Here is the target, a KTSC domain-containing protein from Paracoccaceae: MPEVKSKMFSHVDYENGTLKVTMHGGKVYHHDGVPEATYKSLLASPSVGQFYNGQIKTKHPHRKNT

And here is the starting binder, the heavy and light variable domains of an antibody: VH: EVQLVESGGGLVQPGGSLRLSCAASGFDVKYALQHWVRKAPGKGLEWVARIIPVLDDIRYADSVKGRFTISADTSKNTAYLQMNSLRAEDTAVYYCSRWQNEGGQLTQYWGQGTLVTVSS VL: DIQMTQSPSSLSASVGDRVTITCRASQDIDGALAWYQEKPGKAPKLLIYSAKYLASGVPSRFSGSRSGTDFTLTISSLQPEDFATYYCQQLYSDTLTFGQGTKVEIK

In silico complex, binder last:
């Protein structure tokens, strides 16, 4: 289970092209259509928040009805 | 065994060009965040450039923007720094480094450095 | 660019002393800060990432902490091999700036 060391996130999970990010406040976002290569690069980032905002949030919008 | 090896440093006149290479072994550069950092004589560390190869996401320090180009060839597991319009102030030991996730913990690898001297 | 101001620029300490180095960011960097040790003729070595996490193989006498935009590296009991220059680096913005460095000299 990959725990990320970030002020923004407590955890990230990845399955079948969907990135699930868990915020420290408990809110969960699902991002569909995220390539595995992008997920692996996120895990290697020393600034997960910056990576997320630049490569995930804007390019793979989270699900609107959850 | 994980290794980063820089090459391509040397003596060059102002206005000249050099291409630095950072060959990686023991791990895949494709997912890494590849950085170049330099240390000039009598000065501190200065970040130069970063690439995320799989995303082609590139950033430069203002001091080198427009003159230096970072790239990666994932098939050769190698990152490059093309340095054009070199100045005396670019004289430094250039290090490549790589961030990697290993079992949920971040690790950073460094090469040994390659010396670039820009002098008339 | 985000400026990283380290203090002090240098210090002298004895083996066994507690040493504290501070790095202040010019704006919020969301804890995206690393600490490095540099010795002459060698590549920098990562000590701390994400402000407070100890890198693999780094002795537990090193620790990092954060209060707002102020970041602290602490060496709880200085050892002879800790003579070096220490740098912080912010990893938050598009330009990944280092602090100016702090030289630690053994008395």
């Amino acid at each position: 289970m990959p725990e990320v060391k970030s002020k923004m996130f407590s955890h990230v999970d990845y399955e079948n092209g969907t990135l699930k990010v868990t915020m420290h406040g408990g809110k969960v976002y699902h991002h569909d259509g995220v390539p595995e290569a992008t997920y692996k690069s996120l895990l290697a980032s020393p600034s997960v928040g910056q990576f997320y905002n630049g490569q995930i949030k804007t390019k793979h919008p989270h699900r609107k009805n959850t | 065994e994980v290794q980063l090896v820089e090459s391509g440093g040397g003596l060059v006149q102002p206005g000249g060009s050099l291409r630095l290479s950072c060959a990686a072994s023991g791990f895949d550069v494709k997912y890494a965040l590849q950085h170049w950092v330099r240390k000039a004589p009598g000065k501190g560390l200065e970040w130069v450039a970063r690439i995320i190869p799989v995303l082609d996401d590139i950033r430069y320090a203002d001091s080198v923007k427009g003159r230096f180009t970072i790239s990666a060839d994932t098939s050769k597991n190698t990152a490059y720094l093309q340095m054009n319009s070199l100045r005396a102030e670019d004289t430094a030991v250039y290090y490549c480094s790589r961030w990697q996730n290993e079992g949920g913990q971040l690790t950073q690898y460094w090469g040994q450095g390659t010396l670039v001297t820009v002098s008339s | 660019d985000i400026q990283m101001t380290q203090s002090p620029s240098s210090l002298s300490a004895s083996v066994g002393d507690r040493v504290t180095i501070t790095c202040r960011a010019s704006q919020d960097i969301d804890g995206a800060l690393a600490w490095y040790q540099e010795k002459p003729g060698k590549a920098p070595k990562l000590l701390i990432y994400s402000a407070k996490y100890l890198a693999s193989g780094v002795p537990s006498r090193f620790s990092g902490s954060r209060s707002g935009t102020d970041f602290t590296l602490t060496i709880s009991s200085l050892q002879p091999e800790d003579f070096a220059t220490y740098y912080c680096q912010q990893l938050y913005s598009d330009t990944l700036t280092f602090g100016q460095g702090t030289k630690v000299e053994i008395k």

The site we will be looking at takes in a helical stretch of the target around A37, K40, S41, L43 and A44, the S45–P46–S47 loop, and a second helical stretch with V48, Q50, F51 and Q55. Alongside runs the loop from E3 to K7. Antibody residues are always marked heavy or light and numbered sequentially along each chain, and unmarked residues are the target's. Nothing was measured in a lab: every structure and every outcome was computed. The starting design had no reliable modelled position on the target.

The first variant, light L91I with light S93V, was predicted to weaken binding. It had no dependable pose either, so contacts could not tell us why, and the starting design stayed.

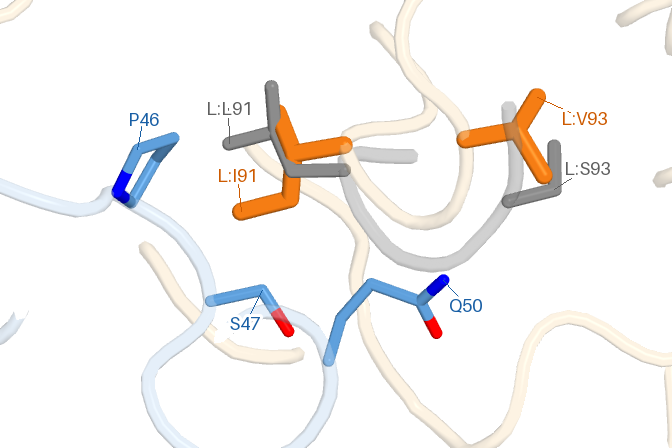
Light L91I and light S93V near P46, S47 and Q50, with old side chains gray, new ones orange and target residues blue. Only one of the repeated predictions is pictured each time, with dashes for its possible hydrogen bonds; the description keeps to bonds found in a majority of the models.

Heavy Y31D with heavy W99F gave a predicted gain, and now there was an interface to read. Heavy D31, in CDR-H1, lay against K40 and formed a salt bridge with it, while heavy F99, in CDR-H3, rested on P46. An acid suits a lysine, and an aromatic face suits a proline ring, though we cannot divide the credit. This became the best design so far.

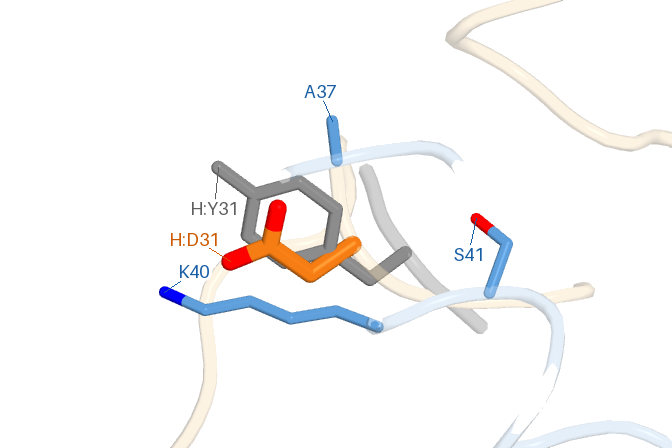
Heavy Y31D with A37, K40 and S41.

Next came heavy N101H, also in CDR-H3, which was predicted to strengthen binding. The asparagine had touched L43 and made a backbone-to-backbone hydrogen bond with it. Histidine kept both and reached V4 too. Elsewhere, heavy L55 picked up F51, and heavy L106 eased off P46. The ring probably covered the hydrophobic surface better, and the mutation was carried forward.

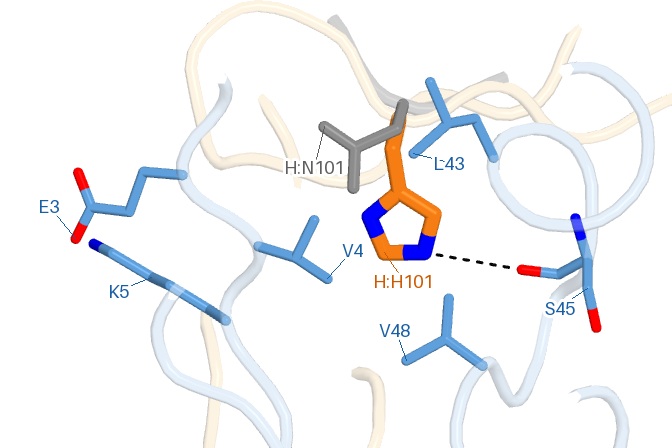
Heavy N101H among V4, L43, S45 and V48.

Heavy A32T with heavy F99L brought a large predicted loss and was dropped. Heavy A32 had grazed S41 and A44, and heavy F99 had rested on P46; afterwards the model could not place the antibody reliably. Threonine may have crowded the helix, or leucine may have been a poor substitute for a flat ring.

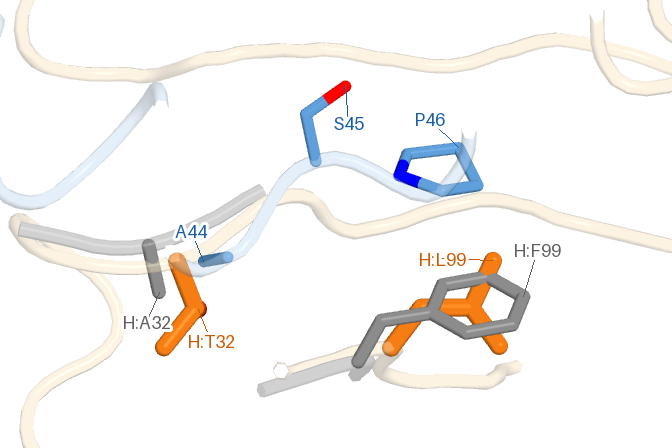
Heavy F99L and heavy A32T beside A44, S45 and P46.

Heavy L55F with heavy G104N left predicted binding about the same. In CDR-H2, phenylalanine kept the leucine's contacts with F51 and Q55 and added T38. In CDR-H3, asparagine settled against E3 and K5, which glycine had only brushed. More contact brought no evident benefit, so neither was kept.

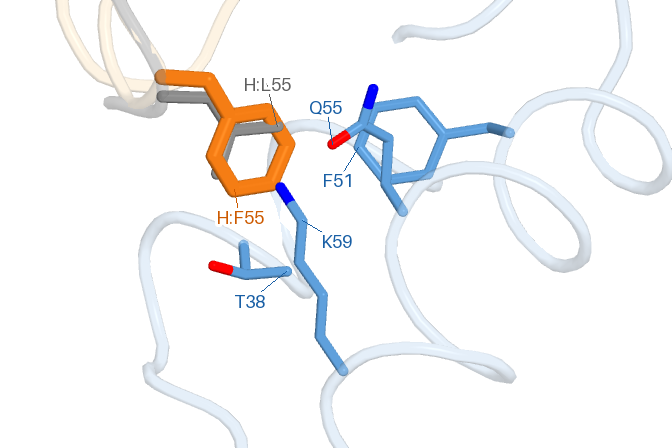
Heavy L55F with T38, F51 and Q55.

Heavy L33N with light Y92S was predicted to impair binding. Heavy L33, in CDR-H1, had spanned S41, A44 and S45, but asparagine held only A44. Light Y92, in CDR-L3, had leaned on Q50, which serine scarcely reached. A new hydrogen bond from the heavy D31 backbone to S41 apparently did not make up for the lost packing.

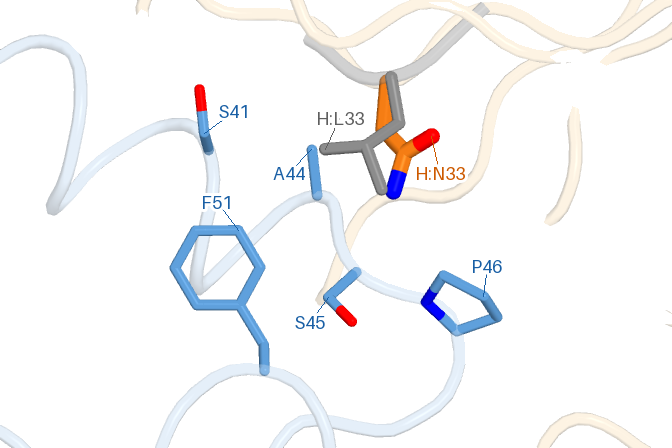
Heavy L33N facing S41, A44 and S45.

For heavy D31W with light A32T, the prediction was a loss. Tryptophan still lay against K40 and still bonded to S41 through its backbone, but the salt bridge was gone. The threonine, in CDR-L1, added only a faint touch of Q50 to that of S47. The missing charge pair was the likelier cause, though it was not isolated.

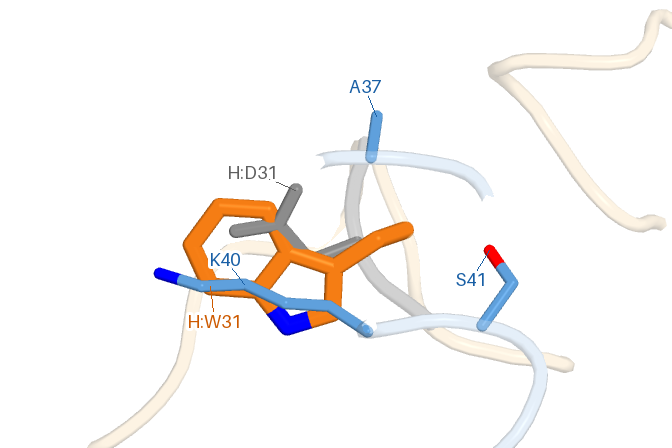
Heavy D31W with A37, K40 and S41.

Light D30Y, on its own, was predicted to destabilize the complex. This CDR-L1 aspartate had formed a salt bridge with K7, whereas tyrosine found no lasting contact. That suggests the charge pair was contributing, and the aspartate stayed.

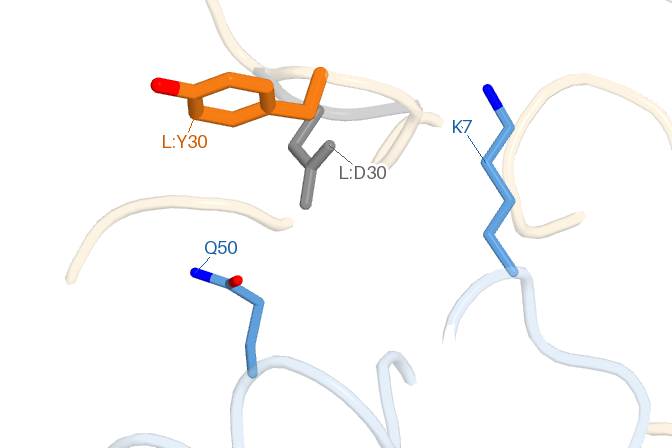
Light D30Y near K7 and Q50.

Heavy F99Y made essentially no predicted difference. Either ring sat on P46, so the extra hydroxyl seemed to be tolerated without adding anything. The best design so far kept its phenylalanine.

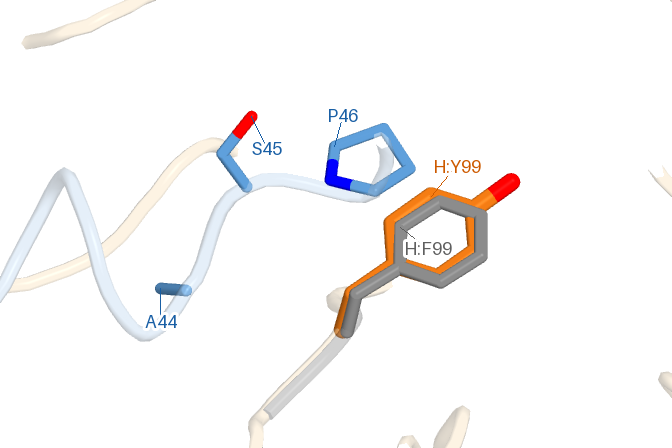
Heavy F99Y beside A44, S45 and P46.

Heavy G104R with light L91R was predicted to weaken binding. The heavy arginine gained a salt bridge with E3 but also brought its positive charge close to K5. The light arginine, in CDR-L3, kept the leucine's contact with P46 and bonded to that residue's backbone, while light D94 bonded to Q50. However, heavy L55 lost F51, and light Y92 lost its packing on Q50. Repulsion and disturbed packing may have outweighed the new bonds.

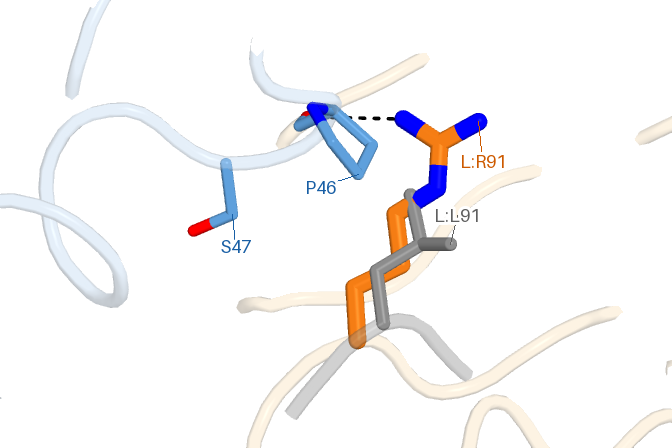
Light L91R with P46 and S47.

A large predicted loss followed heavy L33S with light Y53H. Serine only skimmed A44, where leucine had covered three residues. In CDR-L2, histidine kept the tyrosine's contact with K5 but lost S6. The hydrogen bond from heavy D57 to Q55 also went, although heavy G104 gained a backbone bond with E3. Both variants with a polar residue at heavy 33 had now fared worse, each with a second mutation that could share the blame.

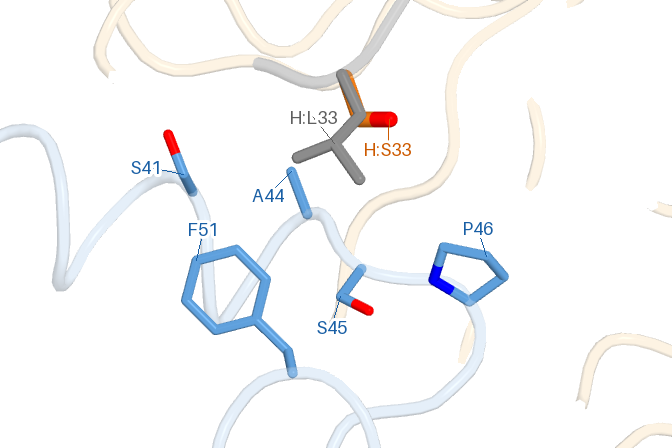
Heavy L33S facing S41, A44 and S45.

With heavy V54T and heavy G104Q, predicted binding hardly moved. Threonine sat on A37 from CDR-H2 just as valine had, and glutamine touched and hydrogen-bonded to E3. Again, a neutral amide at heavy 104 added contact without apparent reward, and neither mutation was adopted.

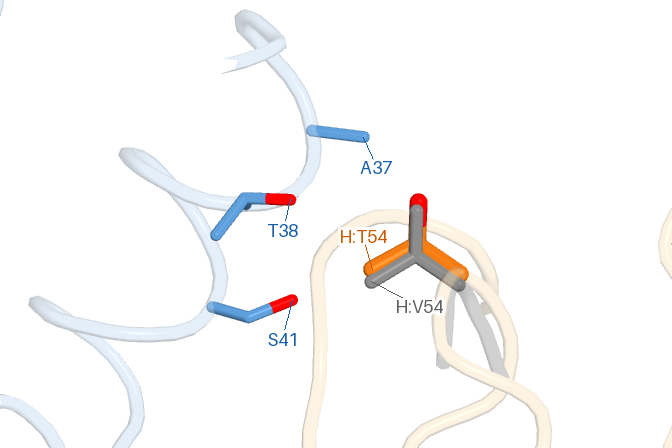
Heavy V54T with A37, T38 and S41.

Heavy L106I was predicted to impair binding severely. The CDR-H3 leucine had only brushed S45 and P46, while isoleucine pressed on both and on A44. The contacts alone did not explain this; perhaps branching next to the backbone strained the loop.

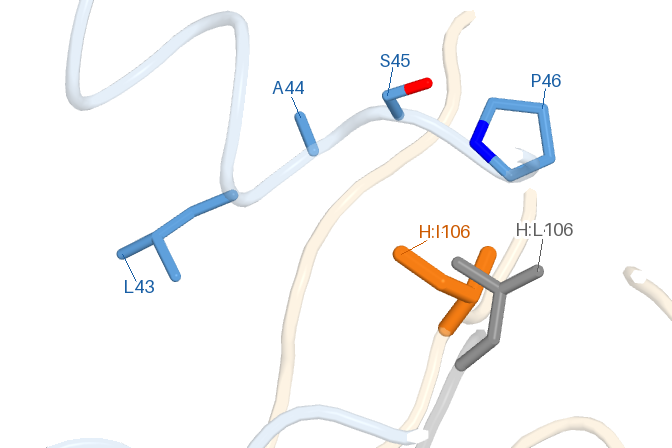
Heavy L106I next to A44, S45 and P46.

Light D30A with light L91F was predicted to destabilize the complex substantially. Alanine gave up the K7 salt bridge, as tyrosine had earlier. Phenylalanine still touched P46, though its bulk may have added to the cost.

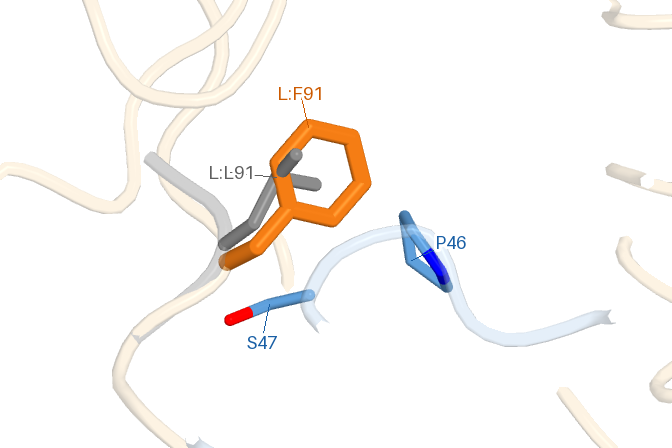
Light L91F with P46 and S47.

Heavy H101R was predicted to weaken binding sharply. Arginine still touched V4 and L43, but the backbone-to-backbone bond with L43 gave way to side-chain bonds to the backbone of L43 and S45. Heavy G104 also gained a backbone bond with K5. Possibly the original bond held the loop in register, or a positive charge was unwelcome on this partly hydrophobic patch.

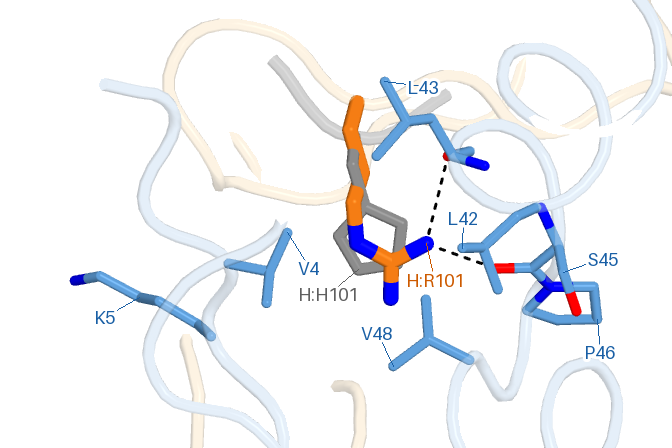
Heavy H101R among V4, L43, S45 and V48.

Heavy V54A with light A32D was predicted to improve binding. The smaller heavy residue still sat on A37, and the light aspartate turned a glancing contact with S47 into a hydrogen bond. Heavy D31 lost its backbone bond with S41. The new bond to S47 was a plausible source of the gain, but the mutations came together, and both entered the best design so far.

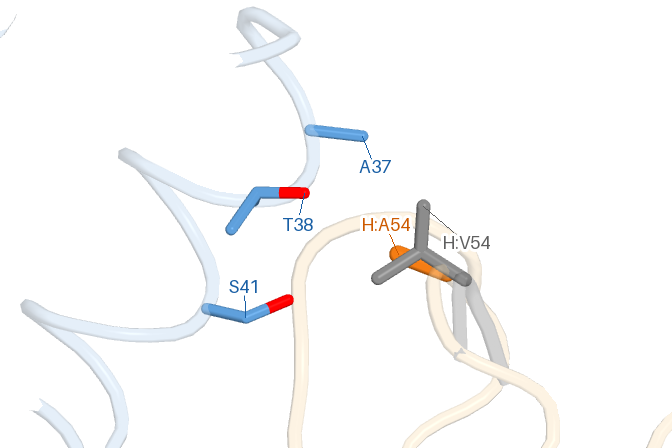
Heavy V54A with A37, T38 and S41.

Heavy K30D with heavy I52Y produced a large predicted loss. Heavy 30, in CDR-H1, had only grazed A37 and S41, and now grazed S41 alone. In CDR-H2, tyrosine kept the isoleucine's contact with F51, reached S41 and bonded to S45. Meanwhile heavy L33 lost S41 and S45 and, along with heavy L106, moved onto P46. The larger ring may have displaced its neighbor.

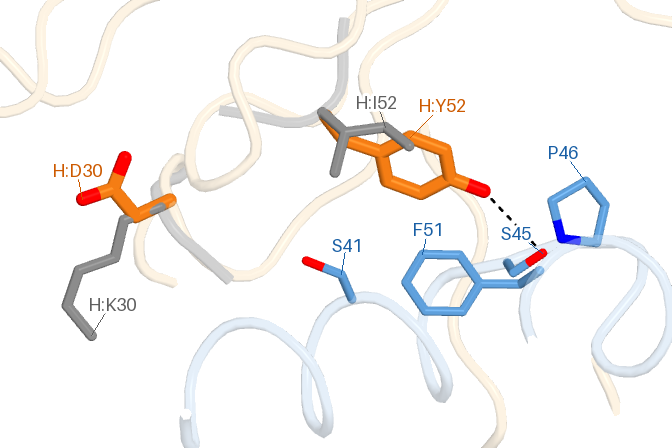
Heavy I52Y and heavy K30D with S41, S45, P46 and F51.

So the best design overall carried heavy Y31D, V54A, W99F and N101H, plus light A32D. Its predicted binding was far better than at the start, with moderate confidence in the modelled interface.

Here is its sequence: VH: EVQLVESGGGLVQPGGSLRLSCAASGFDVKDALQHWVRKAPGKGLEWVARIIPALDDIRYADSVKGRFTISADTSKNTAYLQMNSLRAEDTAVYYCSRFQHEGGQLTQYWGQGTLVTVSS VL: DIQMTQSPSSLSASVGDRVTITCRASQDIDGDLAWYQEKPGKAPKLLIYSAKYLASGVPSRFSGSRSGTDFTLTISSLQPEDFATYYCQQLYSDTLTFGQGTKVEIK

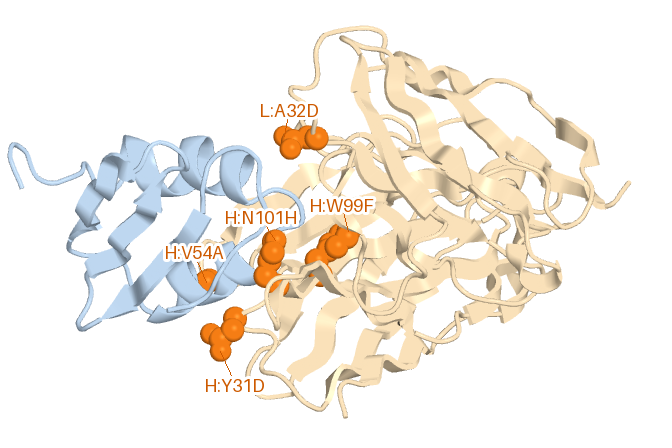
The whole final complex, with the target pale blue, the binder pale orange and side chains that differ from the start as orange spheres.

What, then, does this target want? The predictions favor acids facing its lysines, with heavy D31 at K40 and light D30 at K7, and a hydrogen-bond partner for S47, here light D32. Around P46 they favor phenylalanine or tyrosine at heavy 99 and leucine at light 91 and heavy 106. They favor leucine at heavy 33 across S41, A44 and S45, and histidine at heavy 101, bonded through its backbone to L43 and resting on L43 and V48.

The rest of the modelled interface has heavy I52 and L55 on F51, a small heavy 54 on A37, and heavy D57 bonded to Q55. Light Y49 and Y53 lie against K5, and light Y92 meets Q50.

The clearest things to avoid, each predicted from a single mutation, are tyrosine in place of the acid at light 30, arginine at heavy 101 and isoleucine at heavy 106. Paired mutations also caution against small polar residues at heavy 33, leucine at heavy 99, extra bulk at heavy 52 or light 91, and positive charge near K5. On this surface, extra contacts often brought no predicted gain, especially when existing ones were disturbed.